# Side-chain swaps in a minibinder against a Burkholderiaceae transposase family protein

A binder at this site must cover a largely hydrophobic, helical surface, rich in leucine and aromatic residues, while accommodating the charged and polar groups around it. The target is a transposase family protein from Burkholderiaceae, possibly a single domain of it, and the binder is a helical miniprotein of 87 residues. All structures and binding effects here, however plausible, are computed rather than measured.

Target sequence: MSPGKQLIMRLSAIEDPRVVGRTWHRLIDILSIALFSVLAGAQGWDEMEEWGIAHEARLQQYLELPHGIPGHDTIRRVFEVLDPKQLDTCL

Starting binder: MSEAEKEILELFKQLVEILKDVNGVSEEEAKKKTKETMERMIEAMLSESEEEEGGEPFKILFKALFNEEDAEEFREAFRKIFGEEEQ

Predicted starting complex, target first:
Amino acid sequence: MSPGKQLIMRLSAIEDPRVVGRTWHRLIDILSIALFSVLAGAQGWDEMEEWGIAHEARLQQYLELPHGIPGHDTIRRVFEVLDPKQLDTCL
Amino acid sequence: MSEAEKEILELFKQLVEILKDVNGVSEEEAKKKTKETMERMIEAMLSESEEEEGGEPFKILFKALFNEEDAEEFREAFRKIFGEEEQ
Repeated sequence: MSPGKQLIMRLSAIEDPRVVGRTWHRLIDILSIALFSVLAGAQGWDEMEEWGIAHEARLQQYLELPHGIPGHDTIRRVFEVLDPKQLDTCL
Repeated sequence: MSEAEKEILELFKQLVEILKDVNGVSEEEAKKKTKETMERMIEAMLSESEEEEGGEPFKILFKALFNEEDAEEFREAFRKIFGEEEQ
């Protein structure tokens, strides 16, 4: 297994907190795009989406992407749900 | 070599390959960017303050890659492997 696919497998350990049947994009694809884009220098949700679109063909060698690249608000919402500290900012 | 050092080196290699394969950058540039990003992820996880940046993807990504309870151990391992220039 290639190093890149091993990395994606490590990310797959995160459980998807979203309601079953209400998800369009796979959690593993969202996490991978966020990680890879930040690694490449993305500094916000919009840049993560833009990076994903620019590299979609290459990303398909690692990711299924059944519905293409998630939009920036999808990426943001998933990370907000996964990060209890953002939910705790209301505390 | 400790388990933490082994994991840091393995993650480093995995991220370097992603940068090279997806972004097409040189191995030298990929290593530099990867070191910077890994350091930021580790420091973000170890931040004890309730900062407004607490929702940063670095903390989520760190949790996916490592056990949160071992973050200080990973910082020490990272600095042992990559951080000698400070000294």

Each variant is built on the working design, the best binder up to that point, and compared with it. Swaps always refer to binder residues.

## E10H+T34L+A64S

E10H+T34L+A64S pushes predicted binding sharply downward, and the starting binder remains the working design. Beforehand, binder E10 and T34 only graze target Q6 and L39, while A64 in helix 3 rests against target L11 and I14. A serine hydroxyl may suit that nonpolar spot poorly, but the variant cannot be placed reliably on the target, and no swap can be singled out.

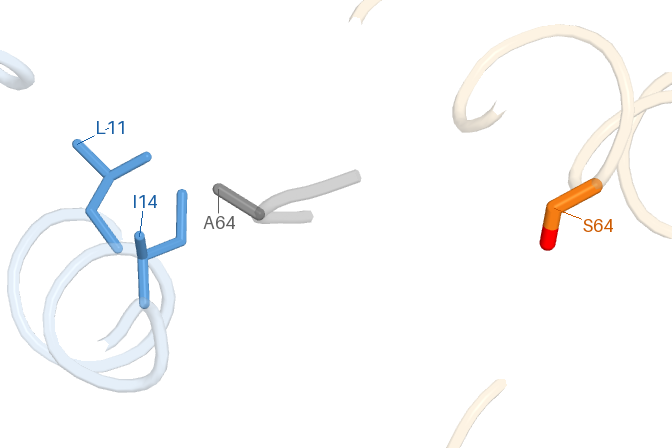
A64S beside target L11 and I14, with the variant laid onto the earlier design's pose (old side chain gray, new one orange, target residues blue). Each close-up shows one of several predicted models, with close polar atoms joined by dashes; a bond that most other predictions lack is treated as absent in the text.

## E7K+E10R+R40N

Predicted binding after E7K+E10R+R40N deteriorates greatly, so the variant is dropped. Binder E7, E10 and R40 start with marginal contacts to target R10, Q6 and V38, respectively. Reversing both helix 1 charges near an arginine could be repulsive, although the model yields no dependable complex in which to check this.

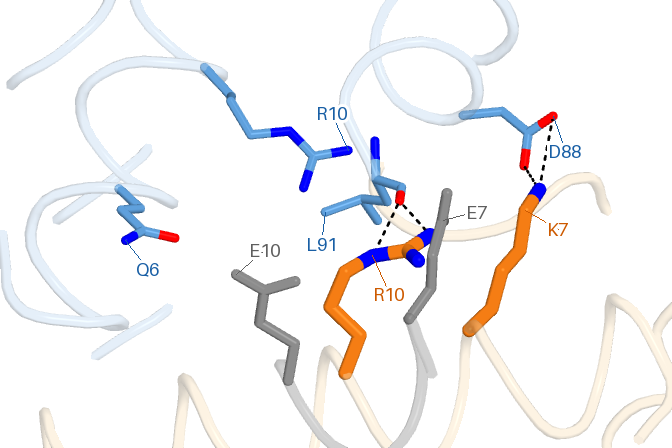
E10R and E7K with target Q6, R10, D88 and L91.

## I18V+P57F+L61F

With I18V+P57F+L61F, the binder is predicted to bind more readily, and this becomes the working design. In helix 3, F57 keeps the proline's contacts with target W45, M48 and F79 and adds A34 and V38. Binder F61 extends beyond target L35 and F79 to L11 and L31. In helix 1, the smaller V18 retains target F36 and gains L7, giving up G4, L39 and Y62. Fuller coverage of nonpolar surface by the rings is a plausible cause, though the swaps share the credit.

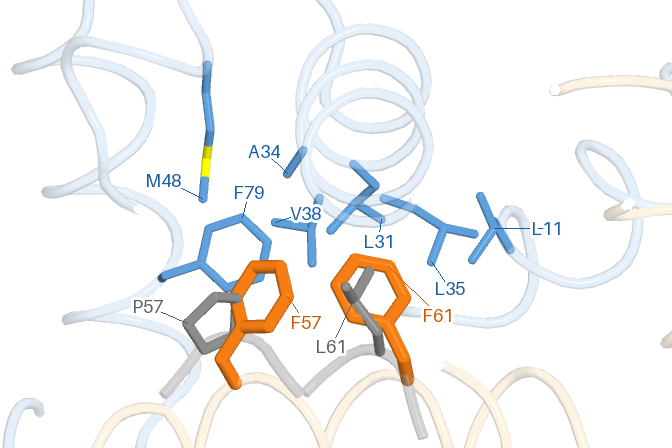
P57F and L61F among target L11, L31, A34, L35, V38, M48 and F79.

## E7N+L19F+F61L

E7N+L19F+F61L hurts predicted binding and is not kept. Binder N7 loses the salt bridge that E7 now makes with target R10, and L61 no longer reaches target L11 or L31. Binder F19 meets target L39 and A40 as leucine does, but neighboring L15 loses its contact with target L39. Any of these changes could contribute.

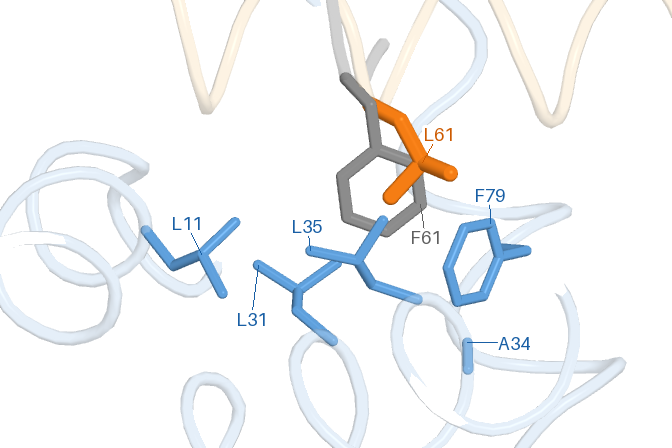
F61L with target L11, L31, A34, L35 and F79.

## L15M+V18G+D21N

Versus the working design, L15M+V18G+D21N is expected to bind far worse and is discarded. Binder M15 preserves contact with target L7 and L39, but G18 has no side chain to lay against target L7 and F36. Binder N21 keeps a backbone hydrogen bond to target R58 while losing the aspartate's hydrogen bond and packing with Y62. The salt bridge from binder E10 to target R10 also disappears. The losses at positions 18 and 21 are the likelier causes, and glycine may also loosen helix 1.

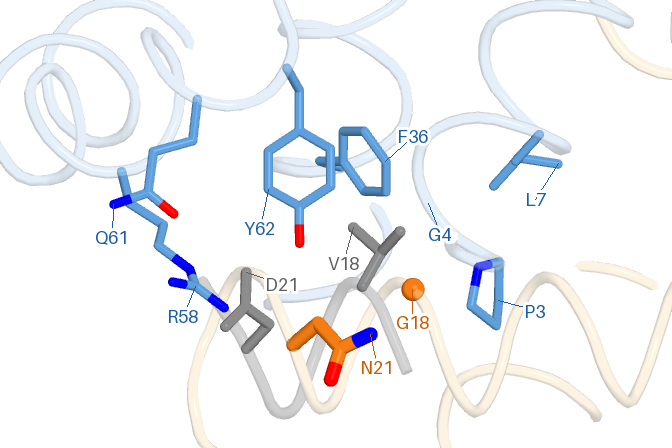
D21N and V18G with target P3, G4, L7, F36, R58, Q61 and Y62.

## N23S+F57P

For predicted binding, N23S+F57P is roughly neutral, and the working design stands. Binder S23 gives up the asparagine's hydrogen bond and packing with target W51. Binder P57 holds target W45 and F79 but releases A34, V38 and M48. The contacts do not explain why these losses cost so little, but the result suggests that a ring at 57 is dispensable.

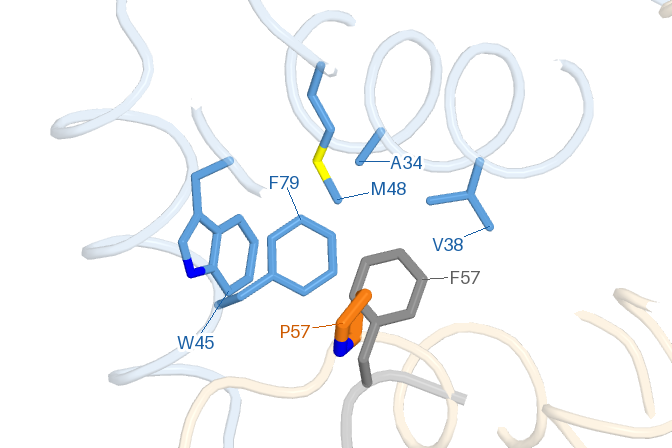
F57P with target A34, V38, W45, M48 and F79.

## V22G

V22G drives predicted binding steeply downward and is rejected. Binder V22 nestles among the aromatic side chains of target W51, H55 and Y62, and without it no trustworthy complex emerges. This lone swap suggests that the valine is an anchor, although the added flexibility of glycine may also matter.

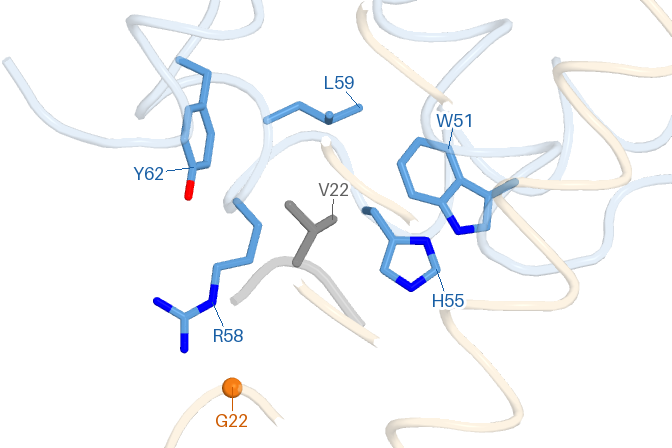
V22G near target W51, H55, R58, L59 and Y62, with the variant laid onto the earlier design's pose.

## K33L+E56K+F61Y

Modelled binding after K33L+E56K+F61Y remains comparable, so none of the swaps is carried forward. Binder K56 turns a like-charge encounter with target D83 into a salt bridge. Binder Y61 keeps the phenylalanine's contacts and adds hydrogen bonds to the backbone of target L31 and L35, while position 33 stays peripheral. The cost of burying a hydroxyl, or the loss of the bridge between binder E10 and target R10, may offset these gains.

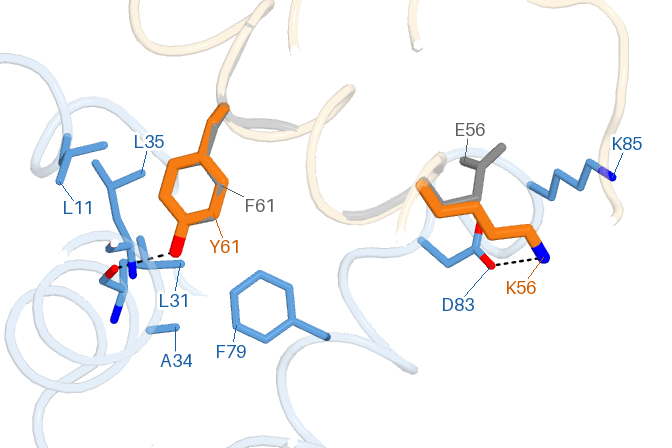
F61Y and E56K with target L11, L31, A34, L35, F79, D83 and K85.

## L15M

Carrying L15M, the binder is expected to engage the target more readily, and the variant becomes the working design. Methionine contacts target L7 and L39 just as leucine does, while binder L11 gains contact with target R10 and binder V22 with target R58. The flexible, unbranched side chain may let helix 1 settle more closely. It also appears unlikely to have caused the decline with L15M+V18G+D21N.

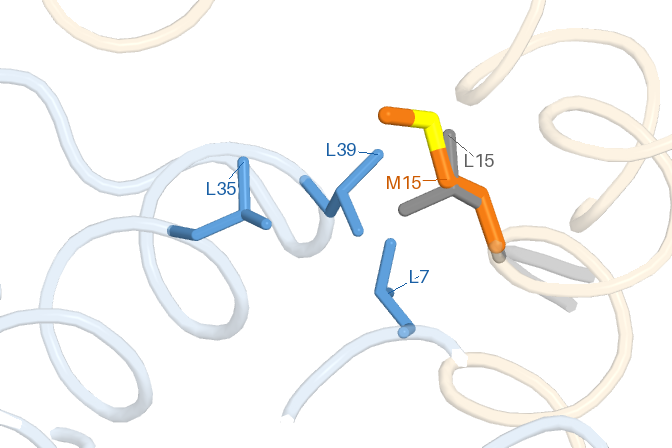
L15M with target L7, L35 and L39.

## L11V+E36K

L11V+E36K helps predicted binding and is adopted as the working design. Binder V11 lies against target R10 as the leucine does, and position 36 in helix 2 has no persistent target contact with either charge. Elsewhere, binder N23 gains a hydrogen bond to target H55, and binder V18 loses contact with target G4. These small shifts do not clearly account for the gain or assign it to either swap.

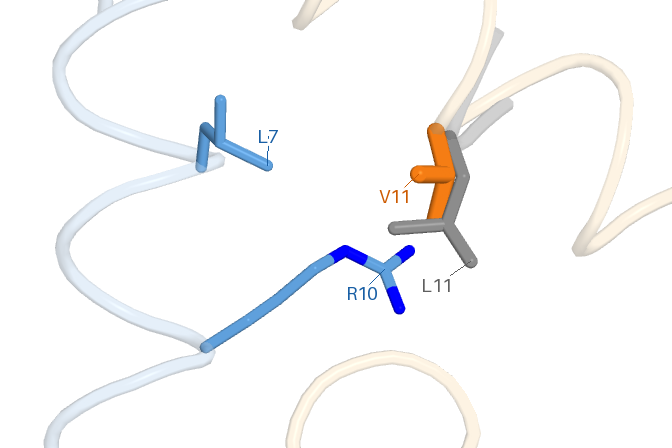
L11V with target L7 and R10.

## A64I

Compared with the working design, A64I binds worse in the model and is set aside. The isoleucine adds target L11 to the alanine's contact with I14, and binder K63 gains a salt bridge to target D88. However, binder L65 loses target L11, and binder M15 loses target L7. The branched side chain seems to displace other residues from useful positions.

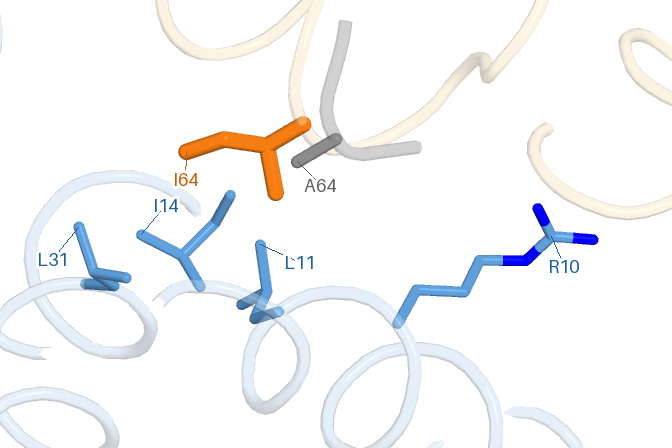
A64I with target R10, L11, I14 and L31.

## V18I+E56Q+F57Y

V18I+E56Q+F57Y is neutral overall for predicted binding, leaving the working design unchanged. Binder I18 reaches target G4 and Y62 as well as F36, and Q56 removes the like charge beside target D83. Binder Y57 forms a hydrogen bond to the backbone of target G44 but loses A34, while binder F61 trades target L11 for V38. These positions may simply tolerate conservative swaps, or the effects may cancel.

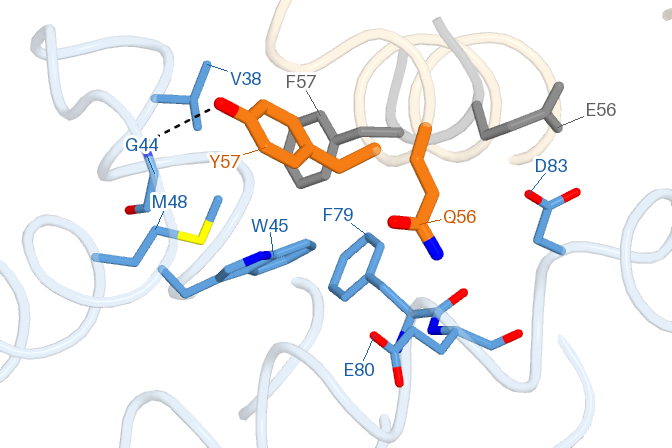
F57Y and E56Q with target V38, G44, W45, M48, F79, E80 and D83.

## L19F

L19F sends predicted binding far downward and is not retained. The ring touches the same target residues as leucine, L39 and A40, but binder V22 loses target R58 and binder N23 loses its hydrogen bond to target H55. The extra bulk probably shifts the end of helix 1. This swap could therefore also explain the decline with E7N+L19F+F61L.

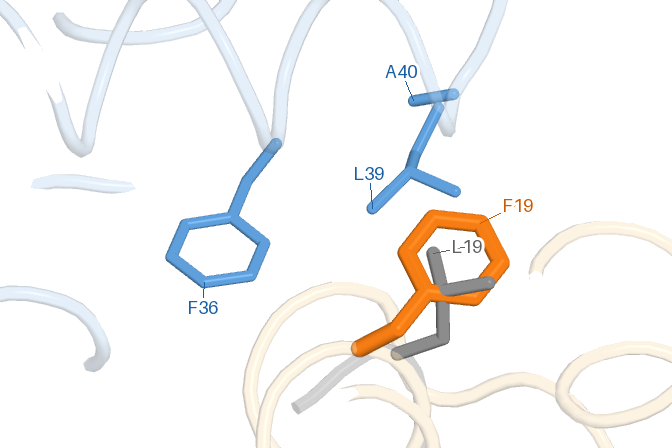
L19F with target F36, L39 and A40.

## N23E+T34V+A64I

Computed binding after N23E+T34V+A64I deteriorates, and the variant is dropped. Binder E23 forms hydrogen bonds to target W51 and H55 and touches A40, while V34, like threonine, only brushes target L39. Binder I64 spreads from target I14 to L11 and L31. Because A64I is unfavorable alone, it is the leading suspect despite its wider contact.

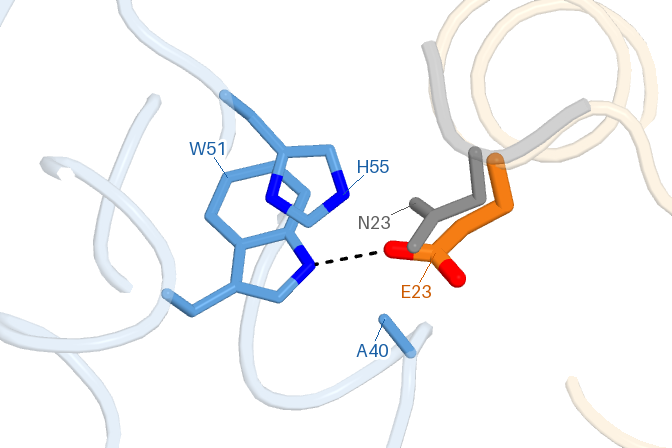
N23E with target A40, W51 and H55.

## N23E

With N23E alone, the binder is predicted to bind about as before, and the asparagine stays. Glutamate keeps the hydrogen bond to target H55, replaces packing against W51 with a hydrogen bond, and touches A40. The new bond may merely repay the cost of desolvating a carboxylate. This result points to the other swaps as the source of the preceding decline.

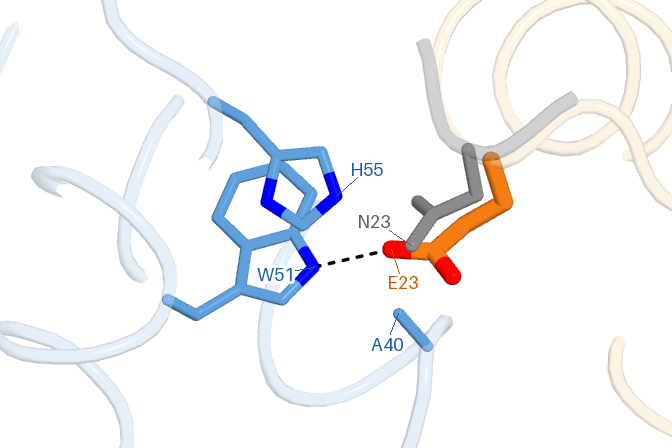
N23E, as a single swap, with target A40, W51 and H55.

## E7K

E7K leaves predicted binding essentially unchanged and is not adopted. The salt bridge from binder E7 to target R10 vanishes, and the lysine finds no lasting partner. The bridge appears expendable, perhaps because binder E10 can pair with the same arginine. E7K alone is thus an unlikely explanation for the large decline with E7K+E10R+R40N.

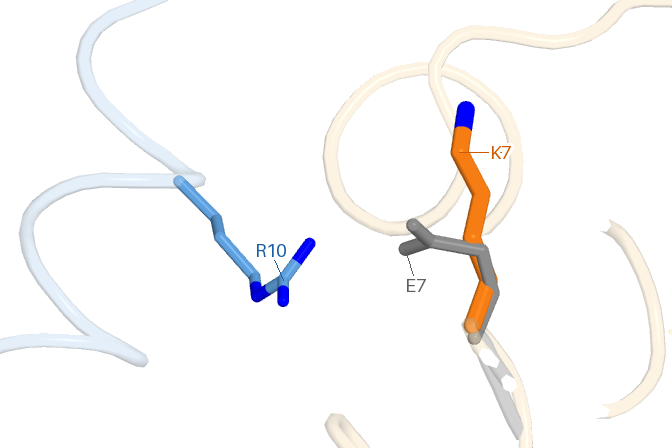
E7K with target R10.

## The resulting design

The best design is the working design reached with L11V+E36K. It differs from the start by L11V+L15M+I18V+E36K+P57F+L61F, and it is predicted to bind far better, with a confidently modelled interface.

Final binder: MSEAEKEILEVFKQMVEVLKDVNGVSEEEAKKKTKKTMERMIEAMLSESEEEEGGEFFKIFFKALFNEEDAEEFREAFRKIFGEEEQ

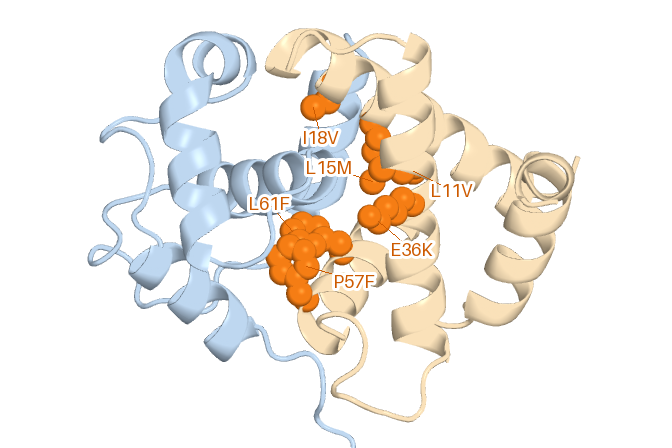
The whole final complex, with the target pale blue, the binder pale orange and side chains that differ from the start as orange spheres.

## What the target favors

The predictions favor closely fitted nonpolar side chains on binder helices 1 and 3. In helix 1, single swaps support methionine at 15 against target L7, L35 and L39, leucine at 19 against target L39 and A40, and valine at 22 among target W51, H55 and Y62. Position 18 accepts valine or isoleucine beside target F36. In helix 3, an aromatic ring at 61 suits the patch formed by target L11, L31, L35 and F79, although that swap is never tested alone. Position 57 is more permissive, and 64 does best as alanine.

Among polar residues, binder D21 near target Y62 and binder E10 near target R10 seem worth keeping, on the evidence of combined swaps only. Positions 7, 23 and 56 tolerate changes in charge, and added hydrogen bonds or salt bridges bring no reliable gain. The predictions argue against glycine at 22 and probably at 18, and against extra bulk at 19 or 64, where a larger side chain appears to cost contacts elsewhere.